# Antibody Fv variants against an SCP2 domain-containing protein

The target is an SCP2 domain-containing protein from Bilateria.

Target sequence: MAQPKDFRVSVLFEILEGQLKQSGKPFVDKVKGTFCFKIKKDGKMGVWVVDMKNGSGSVKYDPKGKAEVTITIDDEDFIKLLTNELNPQQAFFQGKMKLAGNLGLAMRMKALESQLRPKL

Starting Fv, with heavy (HC) and light (LC) chains each numbered sequentially: VH: QVQLVQSGAEVAKPGTSVKLSCKASGYILTNANVQWVKQRPGQGLEWIGTISTVEGDTGYAQKFQGKATLTADKSSKTVYMHLSSLASEDSAVYYCARTELLLDILSSYWGQGTSVTVSS VL: DIVMTQSHLSMSTSLGDPVSITCKASQDVDDLLAWYQQKPGQSPRRLIYSASTRDIGVPDRFTGSGAGTDFTFTISSVQAEDLAVYYCQQEYSNIHTFGGGTKLEIK

Predicted complex (target, then binder):
């Protein structure tokens, strides 16, 4: 069973969770959606559910998690997106990022991206 | 640029079924939703259901549960709608529409419509 | 299913005048609402998505506003080619419901 520590991005989700606990309400009010991140690394898949719809928001590692929007991407590629080494448009065209569910809500991922862009 | 081409007009007897197709041509994104819409003569638009071209997940309006079934063939870029147990109220024009997310733009493409006539 | 209500089945206006069409949702749909134009004999065309974002190529006389349950679509100066039926559609839920449509007539 894949564990959060198997993925480089787990630190970013921990940072996001902390930011939501401190002052998540303004971001929840802007996003109003739930997001399921399926992260691939070394044949394993980690699943984080980011709730930006209820309360002040939450982040949960949940291998059976579901959400209104599902994002599937490799661990390394997700890091590259956050460090601007990979262009989001090219990631879609190259099939590196799969996106399913409510595409109108998916457009709000830019607000989540800014919360996941710590100093790297 | 995406173009959606729908199959030709159908004339069918009550109690039978038809299978309509919606084929995408041009450069398409792999991450898309295709929805189907019904319009009876002189009446408004009715949303039938949607299918994800990535995961194949479907959703249907309550009125069309058991009436419509959506499937996708990724290799041919074609989505199908099967209408069962045809009755006079199923006589309508049926549209397919494809939604793709490209950066911050939510693209919308519509097929030309397929006329279904149910007559004895 | 979320019910979308357009209170006016038709509206009549003069060329050059503004017109506003309303749409009310049975529950909060945030700003996940689109406006469609359907000219006689044609497929629907989306003009506005996310309540206020114009699609590429849509003239700036077409605007949308609102959030939550109350939405307005406005044509600032009606032109002859705007003769159509206008529909709202919510995309908040997994079931994307249309309003009943409002027919715009030019007198």
């Amino acid at each position: 069973m894949a564990q959060p520590k198997d993925f480089r991005v787990s630190v970013l989700f921990e940072i996001l969770e902390g930011q939501l606990k401190q002052s998540g309400k303004p971001f929840v009010d802007k996003v109003k959606g739930t997001f399921c991140f399926k992260i691939k690394k070394d044949g394993k898949m980690g699943v984080w559910v980011v709730d930006m719809k209820n309360g002040s928001g939450s982040v949960k590692y949940d291998p059976k998690g579901k959400a209104e929007v599902t994002i599937t991407i490799d661990d390394e590629d997700f890091i590259k997106l956050l460090t601007n080494e990979l262009n989001p448009q090219q990631a879609f065209f190259q099939g590196k990022m799969k996106l399913a569910g409510n595409l109108g809500l998916a457009m709000r991922m830019k607000a989540l991206e800014s919360q996941l862009r710590p100093k790297l | 640029q995406v173009q959606l081409v729908q199959s030709g007009a159908e004339v069918a007897k009550p109690g039978t079924s038809v299978k309509l197709s919606c084929k995408a041509s041009g450069y398409i994104l792999t991450n898309a939703n295709v929805q189907w819409v019904k319009q009876r003569p002189g009446q408004g638009l009715e949303w039938i259901g949607t299918i994800s071209t990535v995961e194949g997940d479907t959703g249907y309006a309550q009125k069309f549960q058991g009436k419509a079934t959506l499937t996708a063939d990724k290799s041919s870029k074609t989505v199908y709608m099967h209408l069962s147990s045809l009755a006079s109220e199923d006589s309508a024009v049926y549209y397919c529409a494809r939604t793709e997310l490209l950066l911050d733009i939510l693209s919308s493409y519509w097929g030309q419509g397929t006329s279904v006539t149910v007559s004895s | 299913d979320i019910v979308m209500t357009q209170s006016h089945l038709s509206m009549s206006t003069s060329l050059g005048d503004p017109v506003s069409i309303t749409c009310k949702a049975s529950q909060d749909v945030d700003d996940l609402l689109a406006w469609y134009q359907q000219k006689p004999g044609q497929s629907p065309r989306r003009l506005i998505y996310s309540a206020s974002t114009r699609d590429i190529g849509v003239p700036d006389r077409f605007t949308g506003s609102g959030a939550g349950t109350d939405f307005t679509f406005t044509i600032s100066s009606v032109q002859a080619e705007d003769l159509a039926v206008y529909y709202c559609q919510q995309e908040y839920s997994n079931i994307h419901t249309f309003g009943g449509g409002t027919k715009l007539e030019i007198k």

All structures and effects on binding described here come from computation, and none has been measured experimentally.

## HC L106R

With HC L106R, the Fv is predicted to bind worse than the starting design, which remains the template. Leu106, in CDR-H3, rests against Leu103 on a target helix, whereas the arginine variant cannot be placed reliably. A charged side chain probably suits this nonpolar contact poorly.

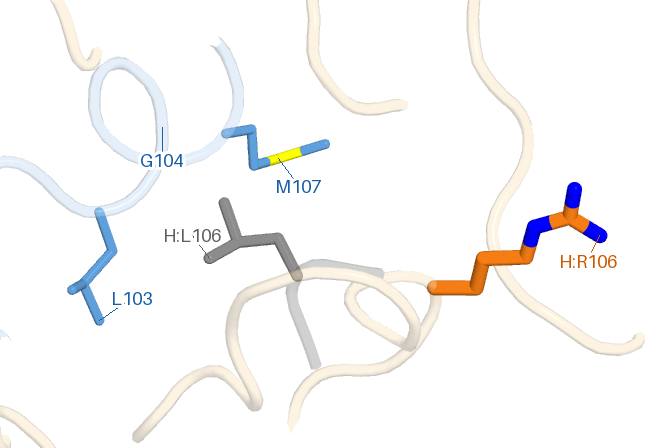
HC L106R overlaid on the template's pose, with the old side chain gray, the new one orange, and target Leu103, Gly104 and Met107 blue. Only one of the repeated predictions is pictured each time, with dashes for its possible hydrogen bonds; the description keeps to bonds found in a majority of the models.

## HC L101S

Replacing HC Leu101 with serine makes computed binding go down. This CDR-H3 leucine packs against target Leu103, Ala106 and Met107, and without it no dependable binding mode emerges. Serine is likely too small and polar to cover that hydrophobic patch, and the template keeps leucine.

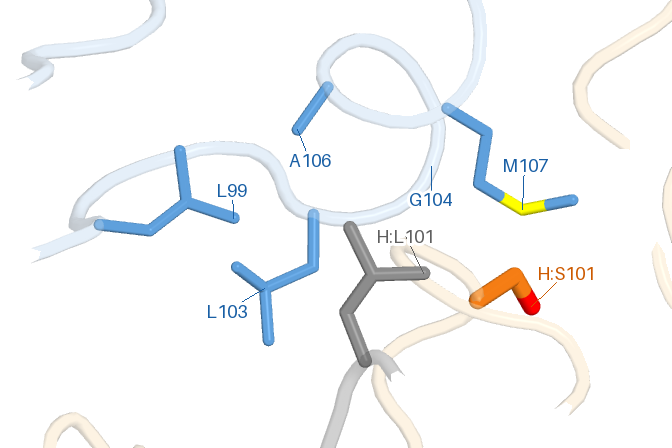
HC L101S overlaid on the template's pose, near target Leu103, Ala106 and Met107.

## HC E100D

HC E100D, in CDR-H3, gives a predicted loss and is dropped. The glutamate only grazes target Leu103, and the position of the aspartate variant is uncertain. So slight a contact does not explain why shortening the side chain by one methylene matters.

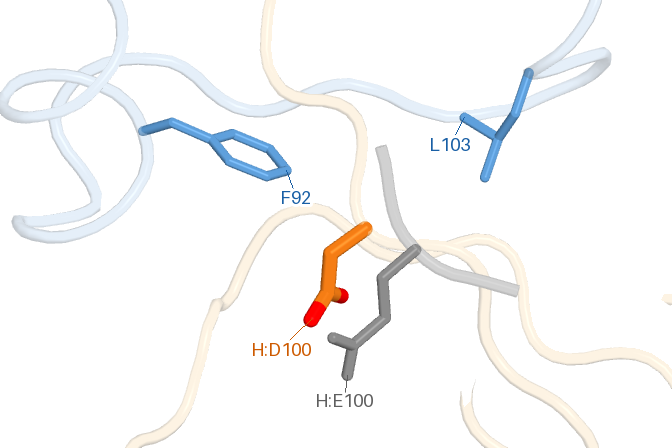
HC E100D with target Phe92 and Leu103.

## HC L29N

With HC L29N, the modelled interface improves, and this variant becomes the template. Leu29 in CDR-H1 has no consistent contact with the target, but asparagine lies against Phe92 on a target helix. HC Asn31 also gains contact with Phe92, and HC Val54 with target Ala100, suggesting that the heavy-chain loops settle differently.

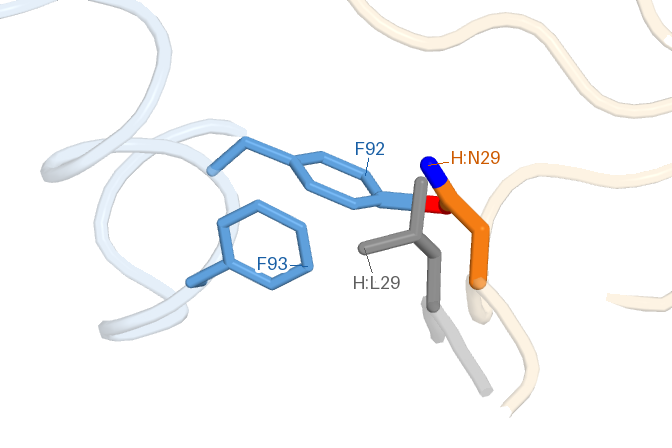
HC L29N with target Phe92 and Phe93.

## LC L32D

LC L32D causes a large predicted loss and is discarded. Leu32 in CDR-L1 covers target Gly104 and Leu105, while the aspartate variant has no trustworthy placement. Burying a carboxylate against this uncharged stretch of helix would probably cost hydration with little in return.

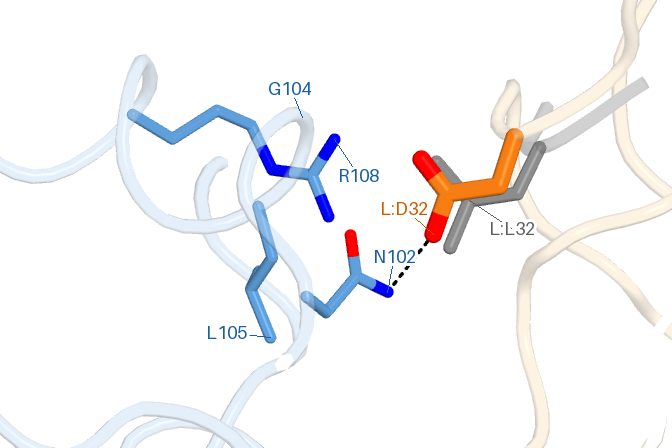
LC L32D with target Asn102, Gly104, Leu105 and Arg108.

## HC V54D and LC D30W

The variant combining HC V54D and LC D30W is predicted to bind far worse, leaving the template unchanged. HC Val54 in CDR-H2 touches target Lys98 and Ala100, and LC Asp30 in CDR-L1 forms salt bridges with target Lys32 and Arg108. The new complex cannot be modelled with confidence. One replacement puts charge at a packing contact and the other removes an acid from between two basic residues, so either could be responsible.

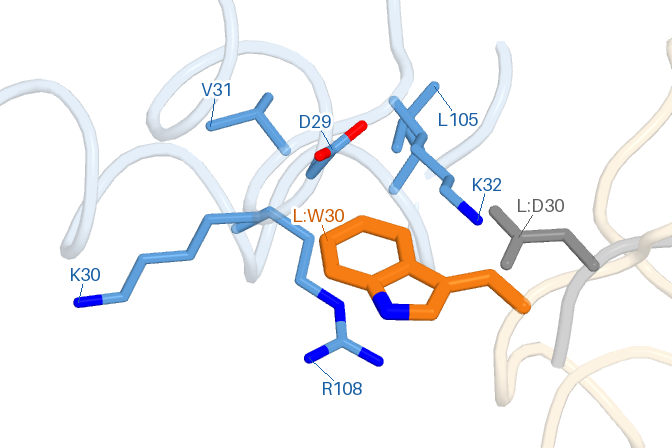
LC D30W with nearby target residues, including Lys32, Leu105 and Arg108.

## HC A32T

For HC A32T, in CDR-H1, computed binding goes down, so alanine stays. It makes only marginal contact with target Leu103, and the threonine variant finds no well-defined orientation. A branched side chain may crowd the loop, although the contacts do not establish this.

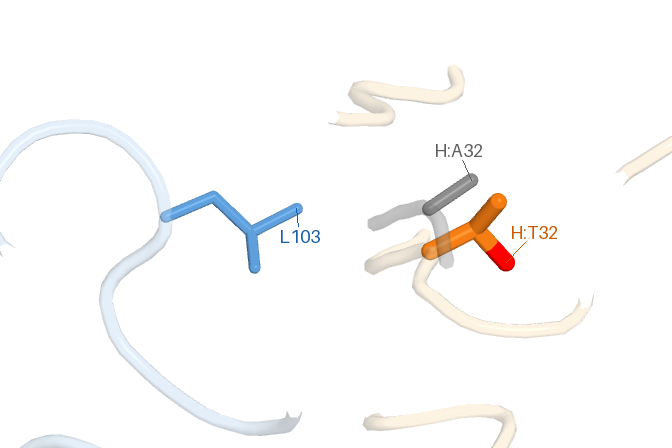
HC A32T with target Leu103.

## HC E55W

With HC E55W, the modelled interface deteriorates sharply. Glu55 in CDR-H2 sits against Ala100 on a target strand, whereas the tryptophan's contacts cannot be assigned reliably. The indole may be too bulky for this site, and the template retains glutamate.

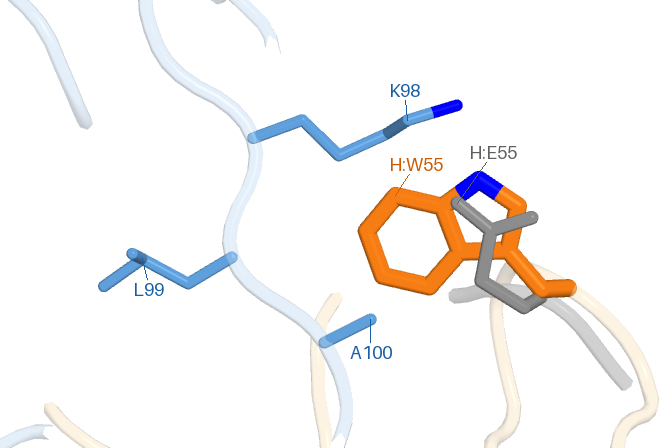
HC E55W overlaid on the template's pose, beside target Lys98, Leu99 and Ala100.

## HC L102T and HC S108Q

Together, the CDR-H3 replacements HC L102T and S108Q yield a predicted gain, and both enter the template. Threonine meets target Phe92 and Phe93 just as leucine does, so a smaller side chain can serve there. Neither serine nor glutamine at HC position 108 engages the target steadily. These unchanged contacts neither explain the gain nor show which replacement supplies it.

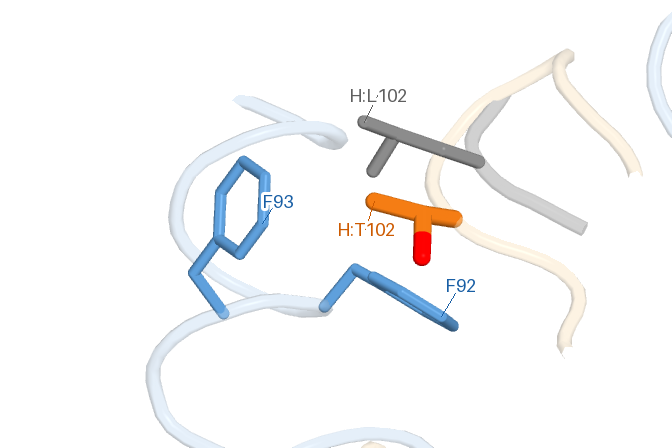
HC L102T with target Phe92 and Phe93.

## HC I28T and LC D31E

When HC I28T is paired with LC D31E, computed binding goes up, and both are carried forward. HC position 28, in CDR-H1, has no lasting target contact with either side chain. In CDR-L1, Asp31 forms a salt bridge with target Arg108, which the longer glutamate merely brushes. HC Thr102 also loses its contact with target Phe92. The contacts therefore do not account for the result, and neither replacement can be credited alone.

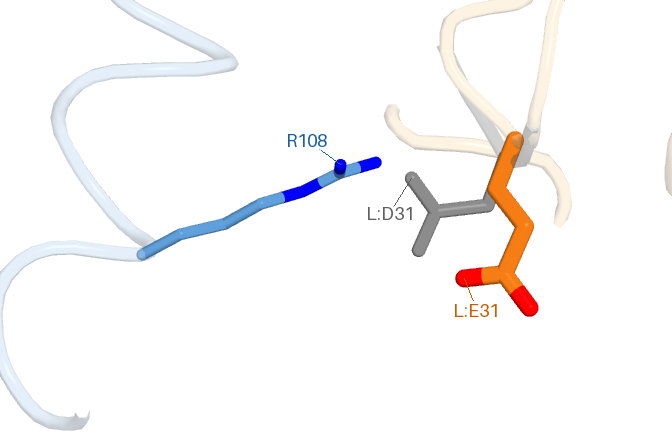
LC D31E with target Arg108.

## HC L103P

The HC L103P variant is predicted to bind better and becomes the template. In the preceding template this CDR-H3 leucine packs against only target Gln89, while proline reaches Pro88, Gln89 and Phe92. Its compact ring appears to fit the helical surface more closely and may also stiffen the loop.

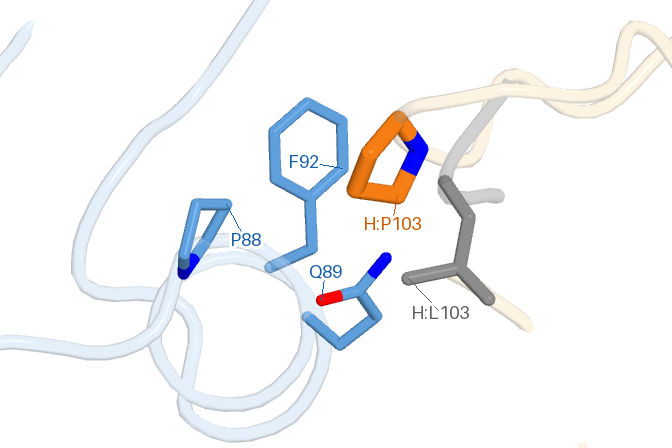
HC L103P with target Pro88, Gln89 and Phe92.

## HC Y27L and LC D30L

Combining HC Y27L with LC D30L produces a predicted loss, and neither is kept. HC Tyr27 in CDR-H1 leans on target Phe93, a contact that leucine does not maintain. LC Leu30 still touches target Lys32 and Arg108 but cannot form the aspartate's salt bridges. Although LC Glu31 now pairs with Arg108, this apparently does not offset losing the aromatic contact, the original charge pairs, or both.

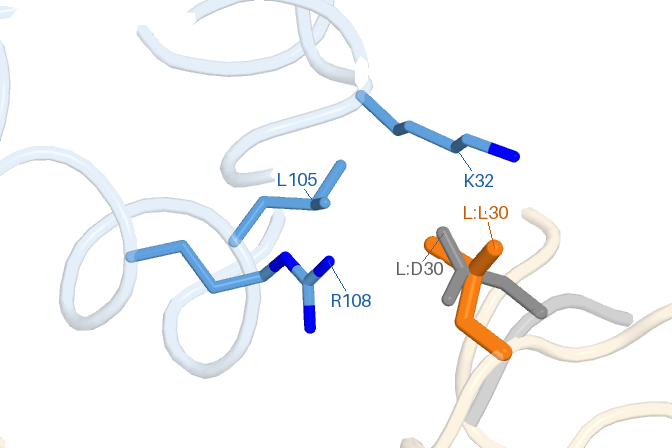
LC D30L with target Lys32, Leu105 and Arg108.

## HC N31H and LC E31D

With HC N31H and the reversion LC E31D, computed binding goes down steeply, and the template stands. HC Asn31 in CDR-H1 hydrogen-bonds to the backbone of target Met97 and Leu99 and packs against Lys98 and Leu99. Histidine preserves only the Leu99 interactions. HC Leu101 also loses contact with target Leu99, and HC Pro103 with target Pro88.

Meanwhile, LC Asp31 regains the salt bridge to target Arg108, and LC Tyr92 gains packing against target Lys53. A poor fit of the larger histidine along the strand is a plausible cause, but this variant does not separate the two replacements.

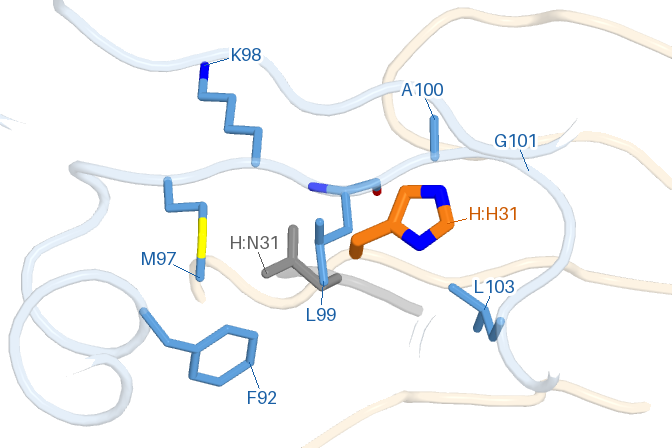
HC N31H with surrounding target residues, including Met97, Lys98 and Leu99.

## HC T30P

HC T30P improves the modelled interface and joins the template. Thr30 in CDR-H1 has no stable partner on the target, whereas proline rests on target Phe93. Proline rings often pack well against aromatic side chains, which may explain the gain.

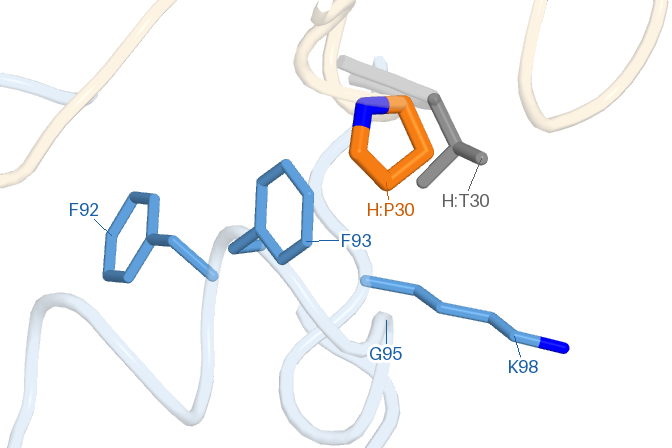
HC T30P with target Phe92, Phe93, Gly95 and Lys98.

## HC I105E

HC I105E leaves computed binding about the same and is not adopted. Both side chains only skim target Met107. This CDR-H3 position seems peripheral enough to accept either a hydrophobic or a charged residue.

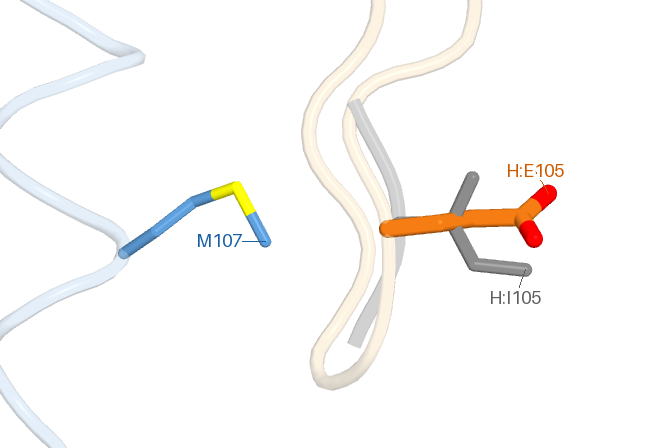
HC I105E with target Met107.

## HC D104S and LC L32Y

With HC D104S and LC L32Y, the modelled interface deteriorates, and the pair is set aside. HC Asp104 in CDR-H3 forms a salt bridge with target Lys110, while serine makes only glancing contact with Met107 and Lys110. LC Tyr32 keeps the leucine's contact with target Gly104, adds Leu105 and hydrogen-bonds to Arg108.

Elsewhere, HC Glu55 gains a hydrogen bond to target Thr72, and LC Glu31 a salt bridge to target Arg108. However, HC Pro30 loses target Phe93, HC Pro103 loses target Pro88, and LC Asp30 loses its salt bridge to target Lys32. The losses seem to outweigh the additions, though either replacement could be the cause.

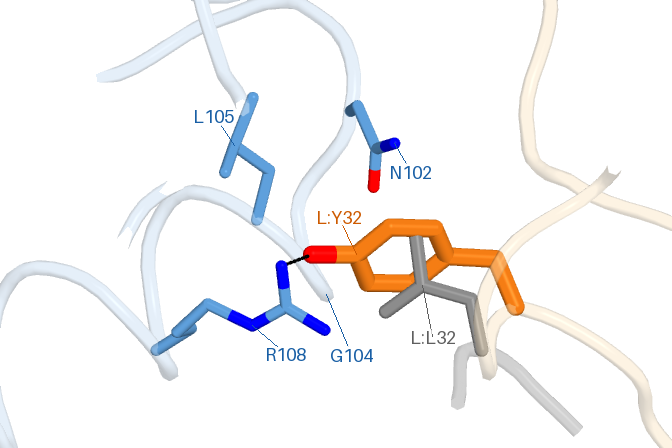
LC L32Y with target Asn102, Gly104, Leu105 and Arg108.

## The final design

The best design is the template established by HC T30P, and it is predicted to bind far better than the starting Fv. It carries HC I28T, L29N, T30P, L102T, L103P and S108Q, together with LC D31E.

Final sequence: VH: QVQLVQSGAEVAKPGTSVKLSCKASGYTNPNANVQWVKQRPGQGLEWIGTISTVEGDTGYAQKFQGKATLTADKSSKTVYMHLSSLASEDSAVYYCARTELTPDILSQYWGQGTSVTVSS VL: DIVMTQSHLSMSTSLGDPVSITCKASQDVDELLAWYQQKPGQSPRRLIYSASTRDIGVPDRFTGSGAGTDFTFTISSVQAEDLAVYYCQQEYSNIHTFGGGTKLEIK

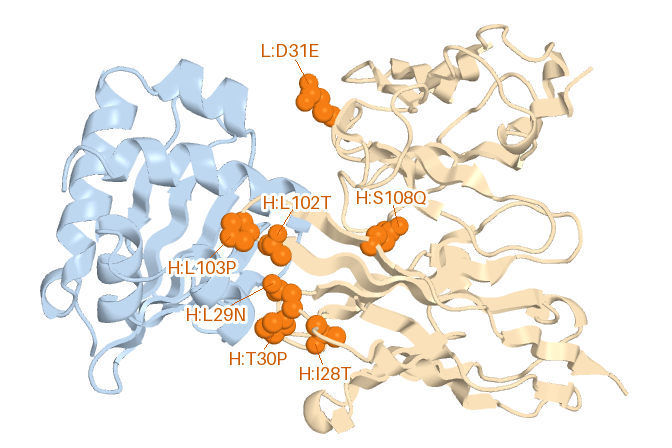
The final complex, with the target pale blue, the Fv pale orange, and side chains that differ from the start as orange spheres.

## What the predictions favor for this target

The predictions favor nonpolar coverage of two helical patches. HC Tyr27 and Pro30 meet target Phe93, while HC Pro103 covers the neighboring Pro88, Gln89 and Phe92. On the second patch, HC Leu101 and Leu106 pack against target Leu103 and Met107, with LC Tyr49 also on Met107. Asparagine is preferred to leucine at HC position 29, although its direct contact does not persist in the final model.

Compact polar residues suit the target's exposed backbone, with HC Asn31 bonding to Met97 and Leu99, and HC Asn33 to Gly101. Acids appear to suit the basic sites: LC Asp30 faces target Lys32 and Arg108, and HC Asp104 faces target Lys110. The evidence for HC Asn31 and these two acids comes only from paired replacements.

The predictions argue against arginine at HC 106, serine at HC 101 and aspartate at LC 32, each of which gives up a packing leucine. They also disfavor the larger threonine at HC 32 and tryptophan at HC 55, and the shorter aspartate at HC 100. An added salt bridge or hydrogen bond does not ensure a predicted gain when established contacts are lost along with it.